# Case study: a helical minibinder against a DUF952 protein

The starting design is an 83-residue minibinder with two helices and a C-terminal tail, modelled against a DUF952 domain-containing protein from Parvularculaceae.

Target sequence: MCKILPAESWRRAGDVVPWSEDDERDGFMHLSTLEQVLDTARRHFPGRRDLVALEIDEGAIADPVIYERSRSGALFPHLYGSLPRSAVIRVTGLAWTDGGYSFVSCDT

Starting binder: SRVRRALREVLRIKREFIAEFRAQFRFLRRLKEAARNNPGAQREIERARAELEERFVEGISFIHRLEMLFRRLLGEPNPLADY

Modelled complex:
């Protein structure tokens, strides 16, 4: 599962990943599956060049992660609590080209 | 307005409900850590966690239905919109 956020927010994160304005409004942290993340980024954050995707070990999260149906009927994971920095296993940049996102290569 | 006050009450209930269940989930995690050398106890704790999650889903779903009703009456965004 993944969290999409600005790279600056990730760089400034302390022991927990910060909630976005959408997360604060809605009362849970919005997450995505790997299959959802690029489309979610395109739909909700079009044209951004400052986004990263955090790959998350769900087993390291103490708070409940609940899959809930959206307005479209798709199931999205929602974290009702804190995402610890220690649950993040990989950070990957998101590249915007030609109306969509792709993962930045990490051949290093 | 009466609708705005009702929404504030629902959101207060939502926060309290989430906080209570978070405390229970975190307690079960601590018990599982303490039982790291006892597979039988770990299985029992995982069963209890599954039951707790089912109760959480039932409660939060009801709260969300009330929240969505009042937000719609106020012309505000739906918390379960597409992600």
């Amino acid at each position: 599962m993944c969290k999409i956020l600005p790279a600056e927010s990730w760089r400034r994160a302390g022991d927990v990943v910060p909630w976005s304005e959408d997360d604060e409004r809605d009362g849970f942290m919005h997450l995505s599956t790997l299959e959802q993340v690029l489309d979610t980024a395109r739909r909700h954050f079009p044209g951004r060049r400052d986004l990263v995707a955090l790959e998350i070990d769900e087993g390291a999260i103490a708070d409940p992660v609940i899959y809930e149906r959206s307005r479209s009927g798709a199931l999205f994971p929602h974290l009702y609590g804190s995402l610890p920095r220690s649950a993040v296993i990989r950070v990957t940049g998101l590249a915007w080209t030609d109306g969509g996102y792709s993962f930045v290569s990490c051949d290093t | 307005s009466r609708v705005r006050r009702a929404l504030r009450e629902v959101l207060r209930i939502k926060r309290e409900f989430i906080a209570e269940f978070r405390a229970q989930f975190r307690f079960l995690r601590r018990l599982k850590e303490a039982a790291r050398n006892n597979p039988g106890a770990q299985r029992e704790i995982e069963r209890a966690r599954a039951e707790l999650e089912e109760r959480f889903v039932e409660g939060i779903s009801f709260i969300h239905r009330l929240e969505m009703l009042f937000r719609r009456l106020l012309g505000e965004p739906n918390p379960l919109a597409d992600y």

The helices lie across target P64, I66 and Y80, while binder R22 and R26 form salt bridges with target D63. The tail runs past target R71 and ends in Y83, which sits among target H30, T40, H44 and F76.

All structures and changes in binding described here come from computational modelling, not measurement. Each mutant is compared with the current lead, initially the starting design. Residues are the binder's unless labelled as the target's.

## 1. I18L, F25Y and Y83L

In helix 1, I18 rests on target Y80 and F25 on target P64. Y83 fills its niche and hydrogen-bonds to target D22, H30 and H78. The mutant is a much poorer predicted binder.

L18 and Y25 keep their partners, but L83 loses those hydrogen bonds and no longer reaches target T40 or F76. Losing the terminal ring is a plausible cause, though the three edits cannot be separated.

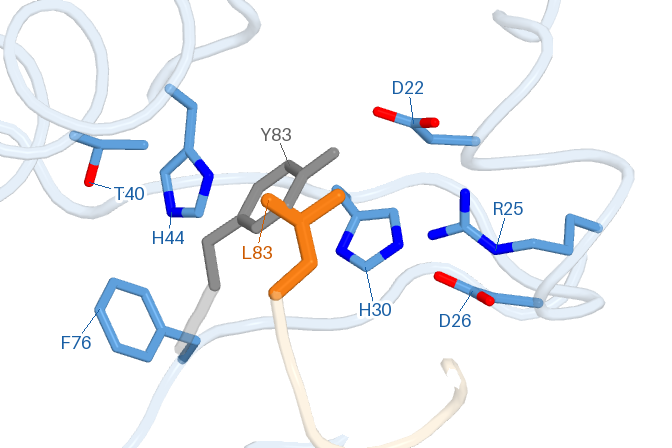
Y83L near target D22, H30, H44 and F76, with the old side chain gray, the new one orange and target residues blue. In every panel, a dashed line is a polar contact in that particular model; a bond that most other predictions lack is treated as absent in the text.

## 2. D82G

In the tail, D82 forms a salt bridge with target R71 and a backbone hydrogen bond to target H44. Predicted binding is about unchanged.

Glycine keeps the backbone bond and gives up the salt bridge, which apparently contributes little. The starting design remains the current lead.

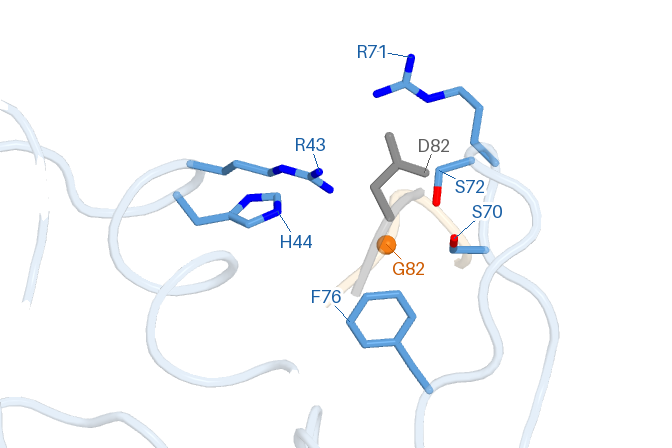
D82G beside target H44 and R71.

## 3. H64R, L80Q and Y83F

H64, in helix 2, hydrogen-bonds to target E68 and touches target Y80. L80 lies against target F28 and E68, and Y83 donates a hydrogen bond to target D22. Together the edits are computed to be neutral.

R64 forms a salt bridge with target E68, Q80 shifts onto target R71, and F83 occupies the niche without the bond to target D22. Gains and losses may cancel.

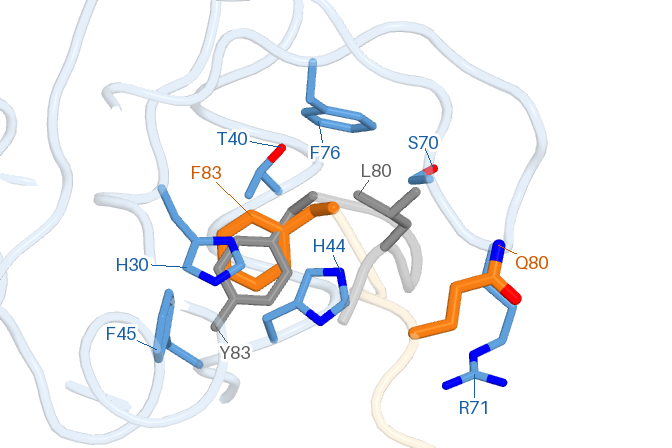
Y83F and L80Q with target H30, H44, R71 and F76.

## 4. Y83F

Alone, this edit removes just the hydroxyl that Y83 offers to target D22. The mutant is an equivalent predicted binder.

F83 still contacts target D22, H30, T40 and H44, suggesting that the ring matters more than its hydroxyl.

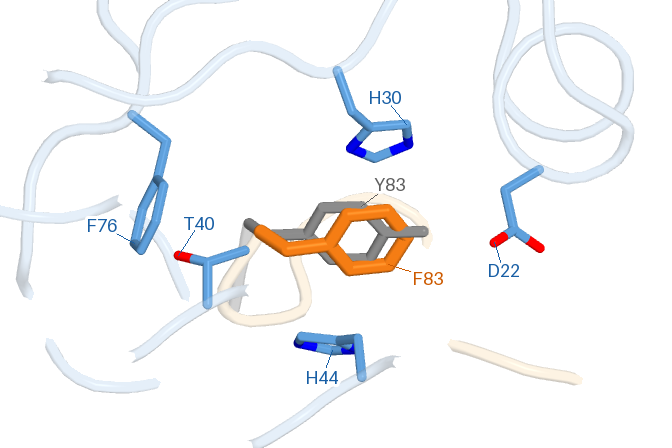
Y83F among target D22, H30, T40, H44 and F76.

## 5. R26M, F56L and A81G

R26 pairs with target D63, F56 in helix 2 covers target I66 and Y80, and A81 in the tail grazes target S70 and R71. The combination is computed to be unfavorable.

M26 cannot form the salt bridge, and L56 leaves target Y80 for target P64. G81 gains a backbone hydrogen bond to target R71, but the losses on the helices may outweigh it.

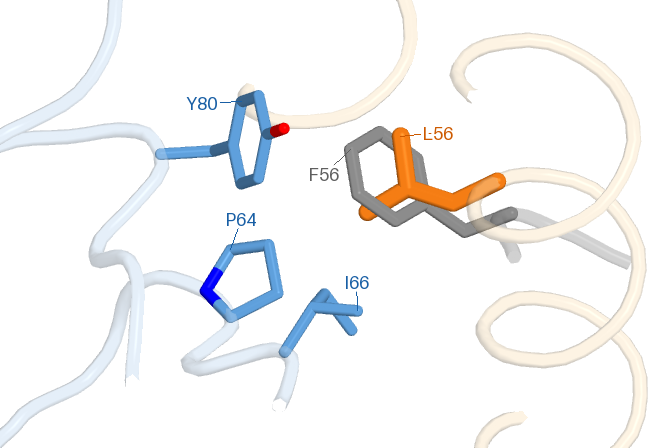
F56L beside target P64, I66 and Y80.

## 6. F25M, F56Y and D82E

F25 and F56 cover the nonpolar patch of target P64, I66 and Y80, while D82 pairs with target R71. This mutant is a far poorer predicted binder.

The model cannot place it with confidence, so no new contacts can be assigned. Removing one ring and adding a hydroxyl to the other might disrupt the patch, but that is conjecture.

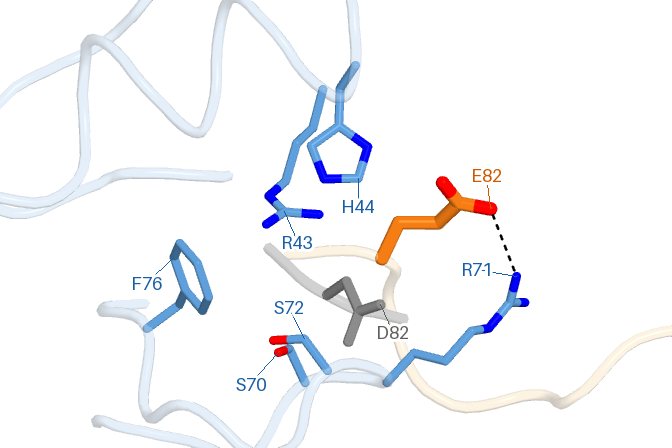
D82E with target H44 and R71.

## 7. L80N, D82Q and Y83A

These tail residues contact, respectively, target F28, E68 and R71; target H44 and R71; and the terminal niche. Replacing all three is computed to be unfavorable.

N80 makes only glancing contact, Q82 merely leans on target H44, and A83 touches only target F76. The tail loses its hydrogen bonds and most of its nonpolar contact, which probably loosens it.

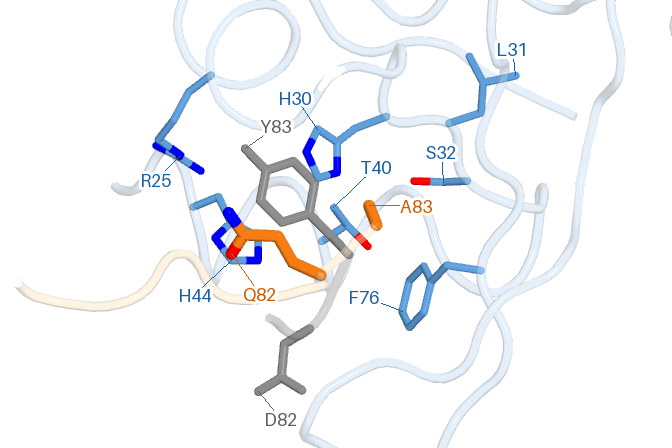
Y83A and D82Q near target H30, T40, H44 and F76.

## 8. D82E

This edit lengthens the acidic side chain that pairs with target R71. The computed effect is negligible.

E82 only brushes target H44, S70 and R71. As with glycine, the salt bridge seems dispensable.

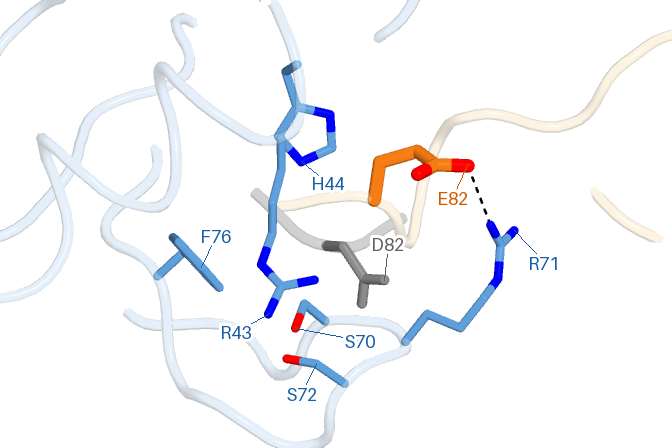
D82E near target H44, S70 and R71.

## 9. A81G

A81 makes only marginal contact with target S70 and R71. Removing its methyl group is computed to be favorable, and this mutant becomes the current lead.

G81 forms a backbone-to-backbone hydrogen bond with target R71. Glycine allows backbone angles that alanine disfavors, which may let the tail settle more comfortably. The same edit was in mutant 5, where its companions apparently masked the benefit.

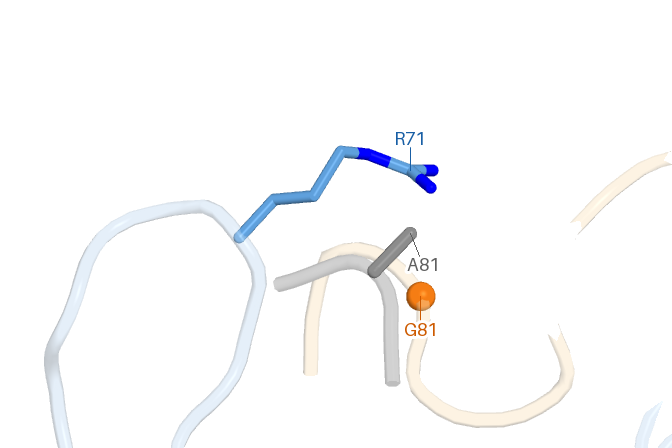
A81G beside target R71.

## 10. R22K, R71E and L80F

R22, in helix 1, forms a salt bridge with target D63. Binder R71, in helix 2, grazes target R25, and L80 touches target F28 and E68. The set is computed to be strongly unfavorable.

K22 moves to target Y80, E71 finds no stable partner, and F80 lies on target D26 and F28. R26 also loses its bridge to target D63. Losing both bridges may contribute, but no single edit can be blamed.

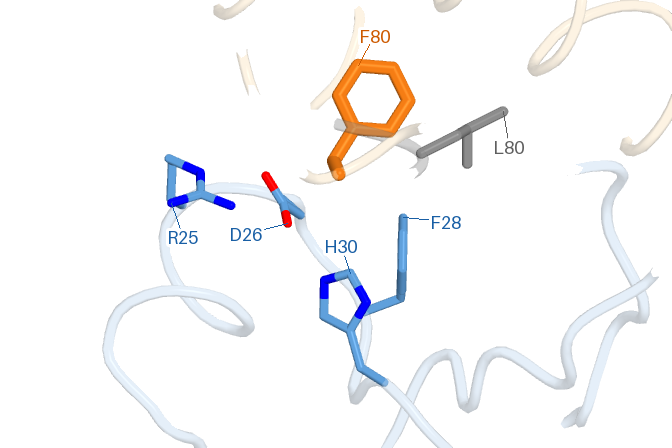
L80F near target R25, D26, F28 and H30, with the old binder superimposed on the new pose.

## 11. E53L, F56W and D82N

In helix 2, E53 touches target I66 and F56 spans target P64, I66 and Y80. D82 pairs with target R71. A much poorer predicted binder results.

W56 adds a hydrogen bond to target E68, but L53 scarcely reaches target I66 and N82 has no salt bridge. V57, I60 and H64 all lose contacts, suggesting that the larger ring displaces helix 2.

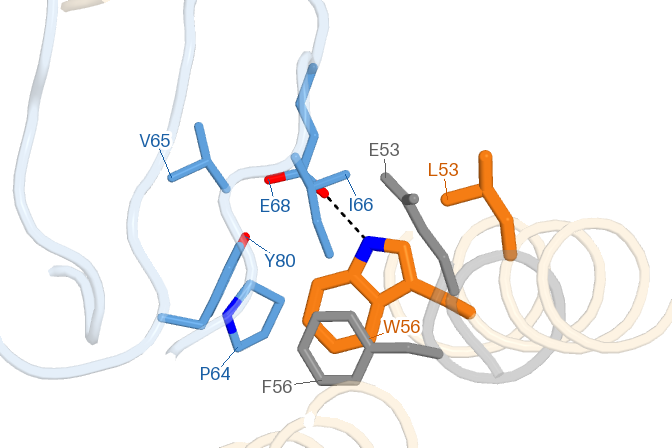
F56W and E53L with target P64, I66, E68 and Y80.

## 12. F56R, N78I and D82A

F56 covers the nonpolar patch, N78 in the tail grazes target R71, and D82 contacts target H44 and R71. These edits are computed to be highly unfavorable.

No reliable binding arrangement emerges. A charged arginine facing the nonpolar patch is the likeliest problem, although it is not tested alone.

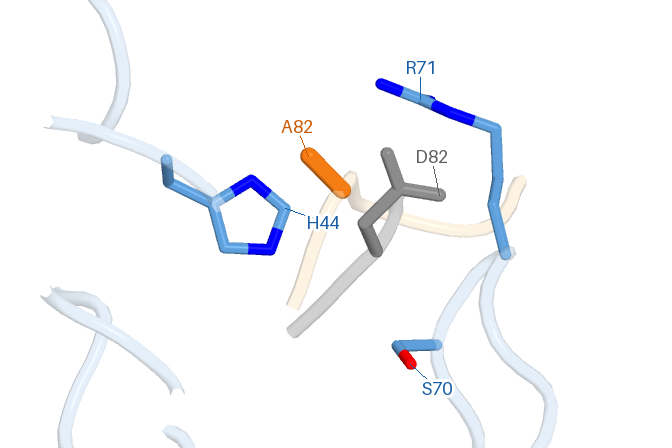
D82A near target H44, S70 and R71.

## 13. Y83F

In the current lead, Y83 contacts target H30, T40, H44 and F76, and its backbone bonds to target H30 and H78. Removing the hydroxyl again makes little computed difference.

F83 preserves all these contacts, as expected if the ring and backbone do the work. The lead keeps tyrosine.

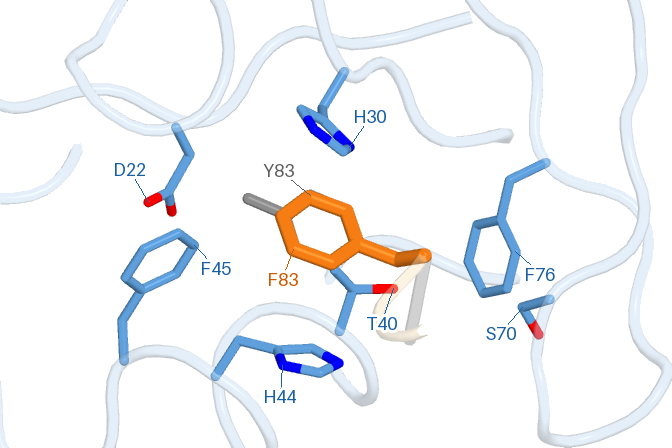
Y83F among target H30, T40, H44 and F76.

## 14. F25W, R26H and M68I

F25 rests on target P64, R26 pairs with target D63, and M68 in helix 2 has no consistent target contact. The mutant is a better predicted binder and becomes the current lead, carrying all three edits forward.

W25 stays on target P64 and adds a hydrogen bond to the backbone of target A62. H26 contacts target A62 and hydrogen-bonds to target D63, while I68 stays out of contact. Nearby, F21 gains target P64 and I66. A closer fit around this target loop may explain the gain, but the credit belongs to the set.

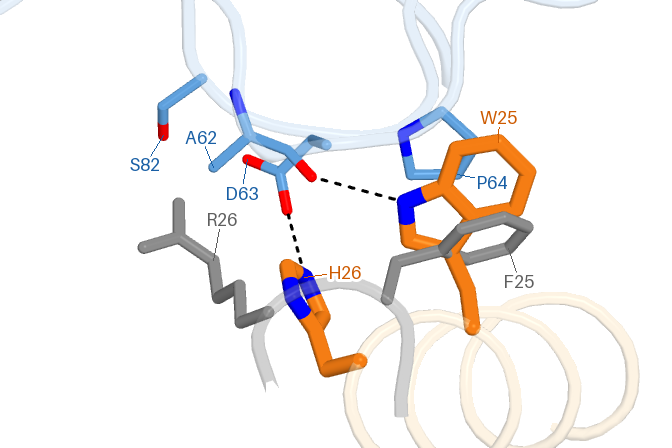
R26H and F25W against target A62, D63 and P64.

## 15. F56L, L80K and Y83F

F56 covers target I66 and Y80, the L80 backbone bonds to target R71, and Y83 hydrogen-bonds to target D22. The trio is computed to be unfavorable.

L56 keeps both partners, K80 trades target R71 for target D22, and F83 stays in the niche. Since Y83F alone has been neutral, suspicion falls on the smaller residue at 56 or the charge at 80.

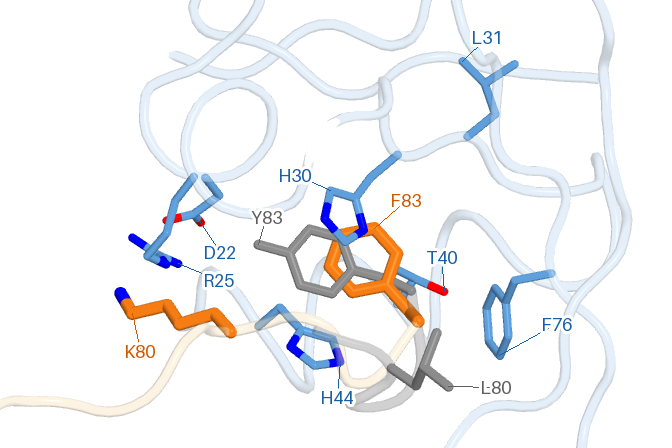
Y83F and L80K near target D22, R25, H30 and H44.

## 16. R22K

R22 forms a salt bridge with target D63 and both touches target Y80 and hydrogen-bonds to its backbone. The lysine mutant is a comparable predicted binder.

K22 keeps both interactions with target Y80 but loses the bridge. That bridge seems expendable here, perhaps because H26 also engages target D63.

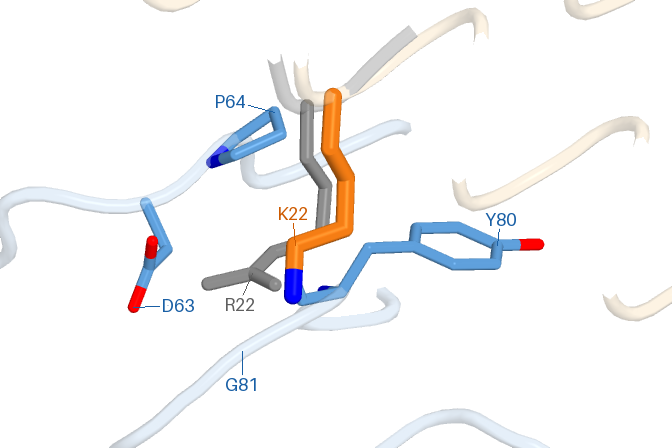
R22K beside target D63 and Y80.

## 17. R71W

Binder R71 lies against target R25, placing two positive charges close together. The edit is computed to be roughly neutral.

W71 keeps the contact without the repulsion, but H64 loses its bond to target E68 and W25 its bond to target A62. The contacts do not show whether these changes cancel or simply matter little.

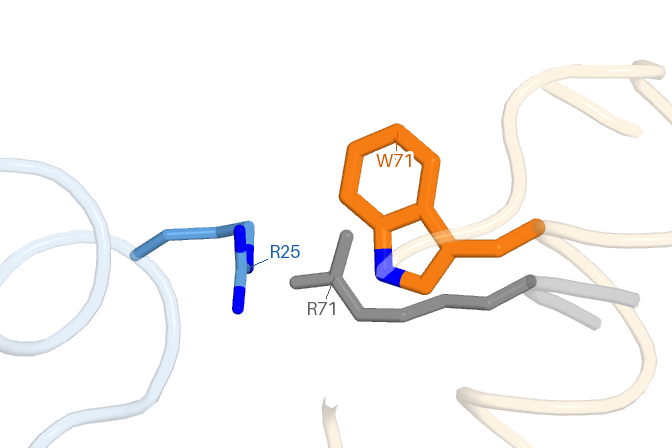
R71W beside target R25.

## 18. K14E

K14, in helix 1, donates a hydrogen bond to the backbone of target D26. Reversing its charge gives a poorer predicted binder.

E14 hardly reaches target D26. Glutamate cannot donate that bond and brings negative charge toward an acidic residue. Repulsion may be the larger factor, since mutant 3 lost the same bond without a net predicted penalty.

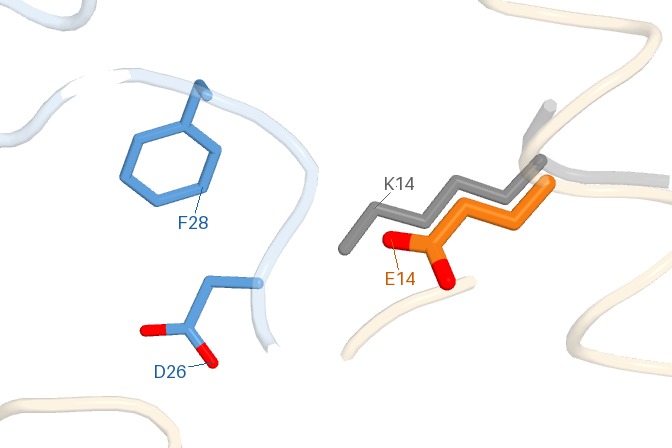
K14E near target D26 and F28.

## 19. F21L, G81N and Y83F

F21 rests on target P64 and I66, the G81 backbone now bonds to target H44, and Y83 sits in its niche. Predicted binding stays about level, so the current lead is retained.

L21 contacts target P64 and Y80, and F83 remains in the niche. N81 keeps the backbone bond and adds a hydrogen bond to target R71. Asparagine, like glycine, tolerates unusual backbone angles, which may explain its acceptance.

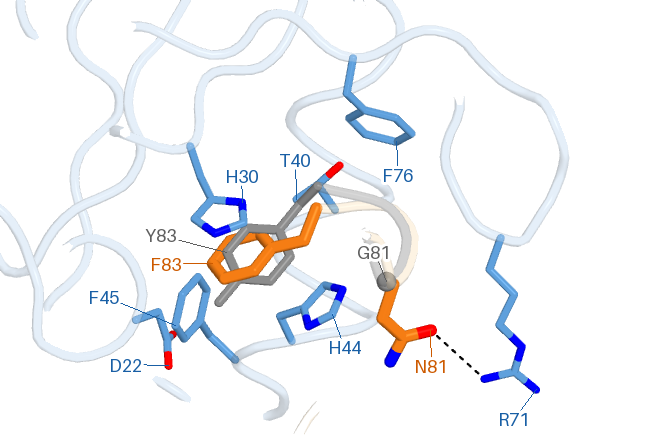
Y83F and G81N with target H30, H44, R71 and F76.

## What this target wants from a binder

The best design is mutant 14, which combines A81G with F25W, R26H and M68I. It is a better predicted binder than the start, and its interface is modelled with confidence.

Final binder: SRVRRALREVLRIKREFIAEFRAQWHFLRRLKEAARNNPGAQREIERARAELEERFVEGISFIHRLEILFRRLLGEPNPLGDY

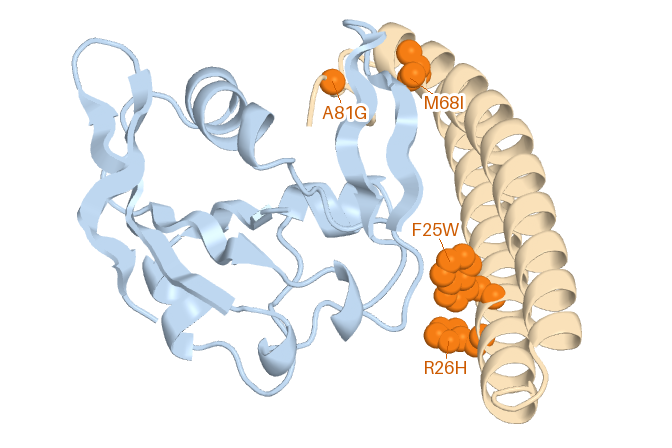
The final complex, with the target pale blue, the binder pale orange and side chains that differ from the start as orange spheres.

On the helices, the predictions favor nonpolar cover for target P64, I66 and Y80, supplied by I18, F21, W25 and F56. Phenylalanine is the safest choice at 56: every mutant replacing it is a poorer predicted binder, though all carry other edits too. W25 and H26, favored as part of a set, offer rings that also hydrogen-bond to target A62 and D63. Near target D26, the predictions favor lysine over glutamate at 14.

In the tail, they favor glycine over alanine at 81 and an aromatic residue at 83, either tyrosine or phenylalanine, among target H30, T40, H44 and F76. The salt bridges made by R22 and D82 appear individually optional. The changes to avoid are an acid at 14 and, less certainly, a small aliphatic residue at 83 or any replacement of F56.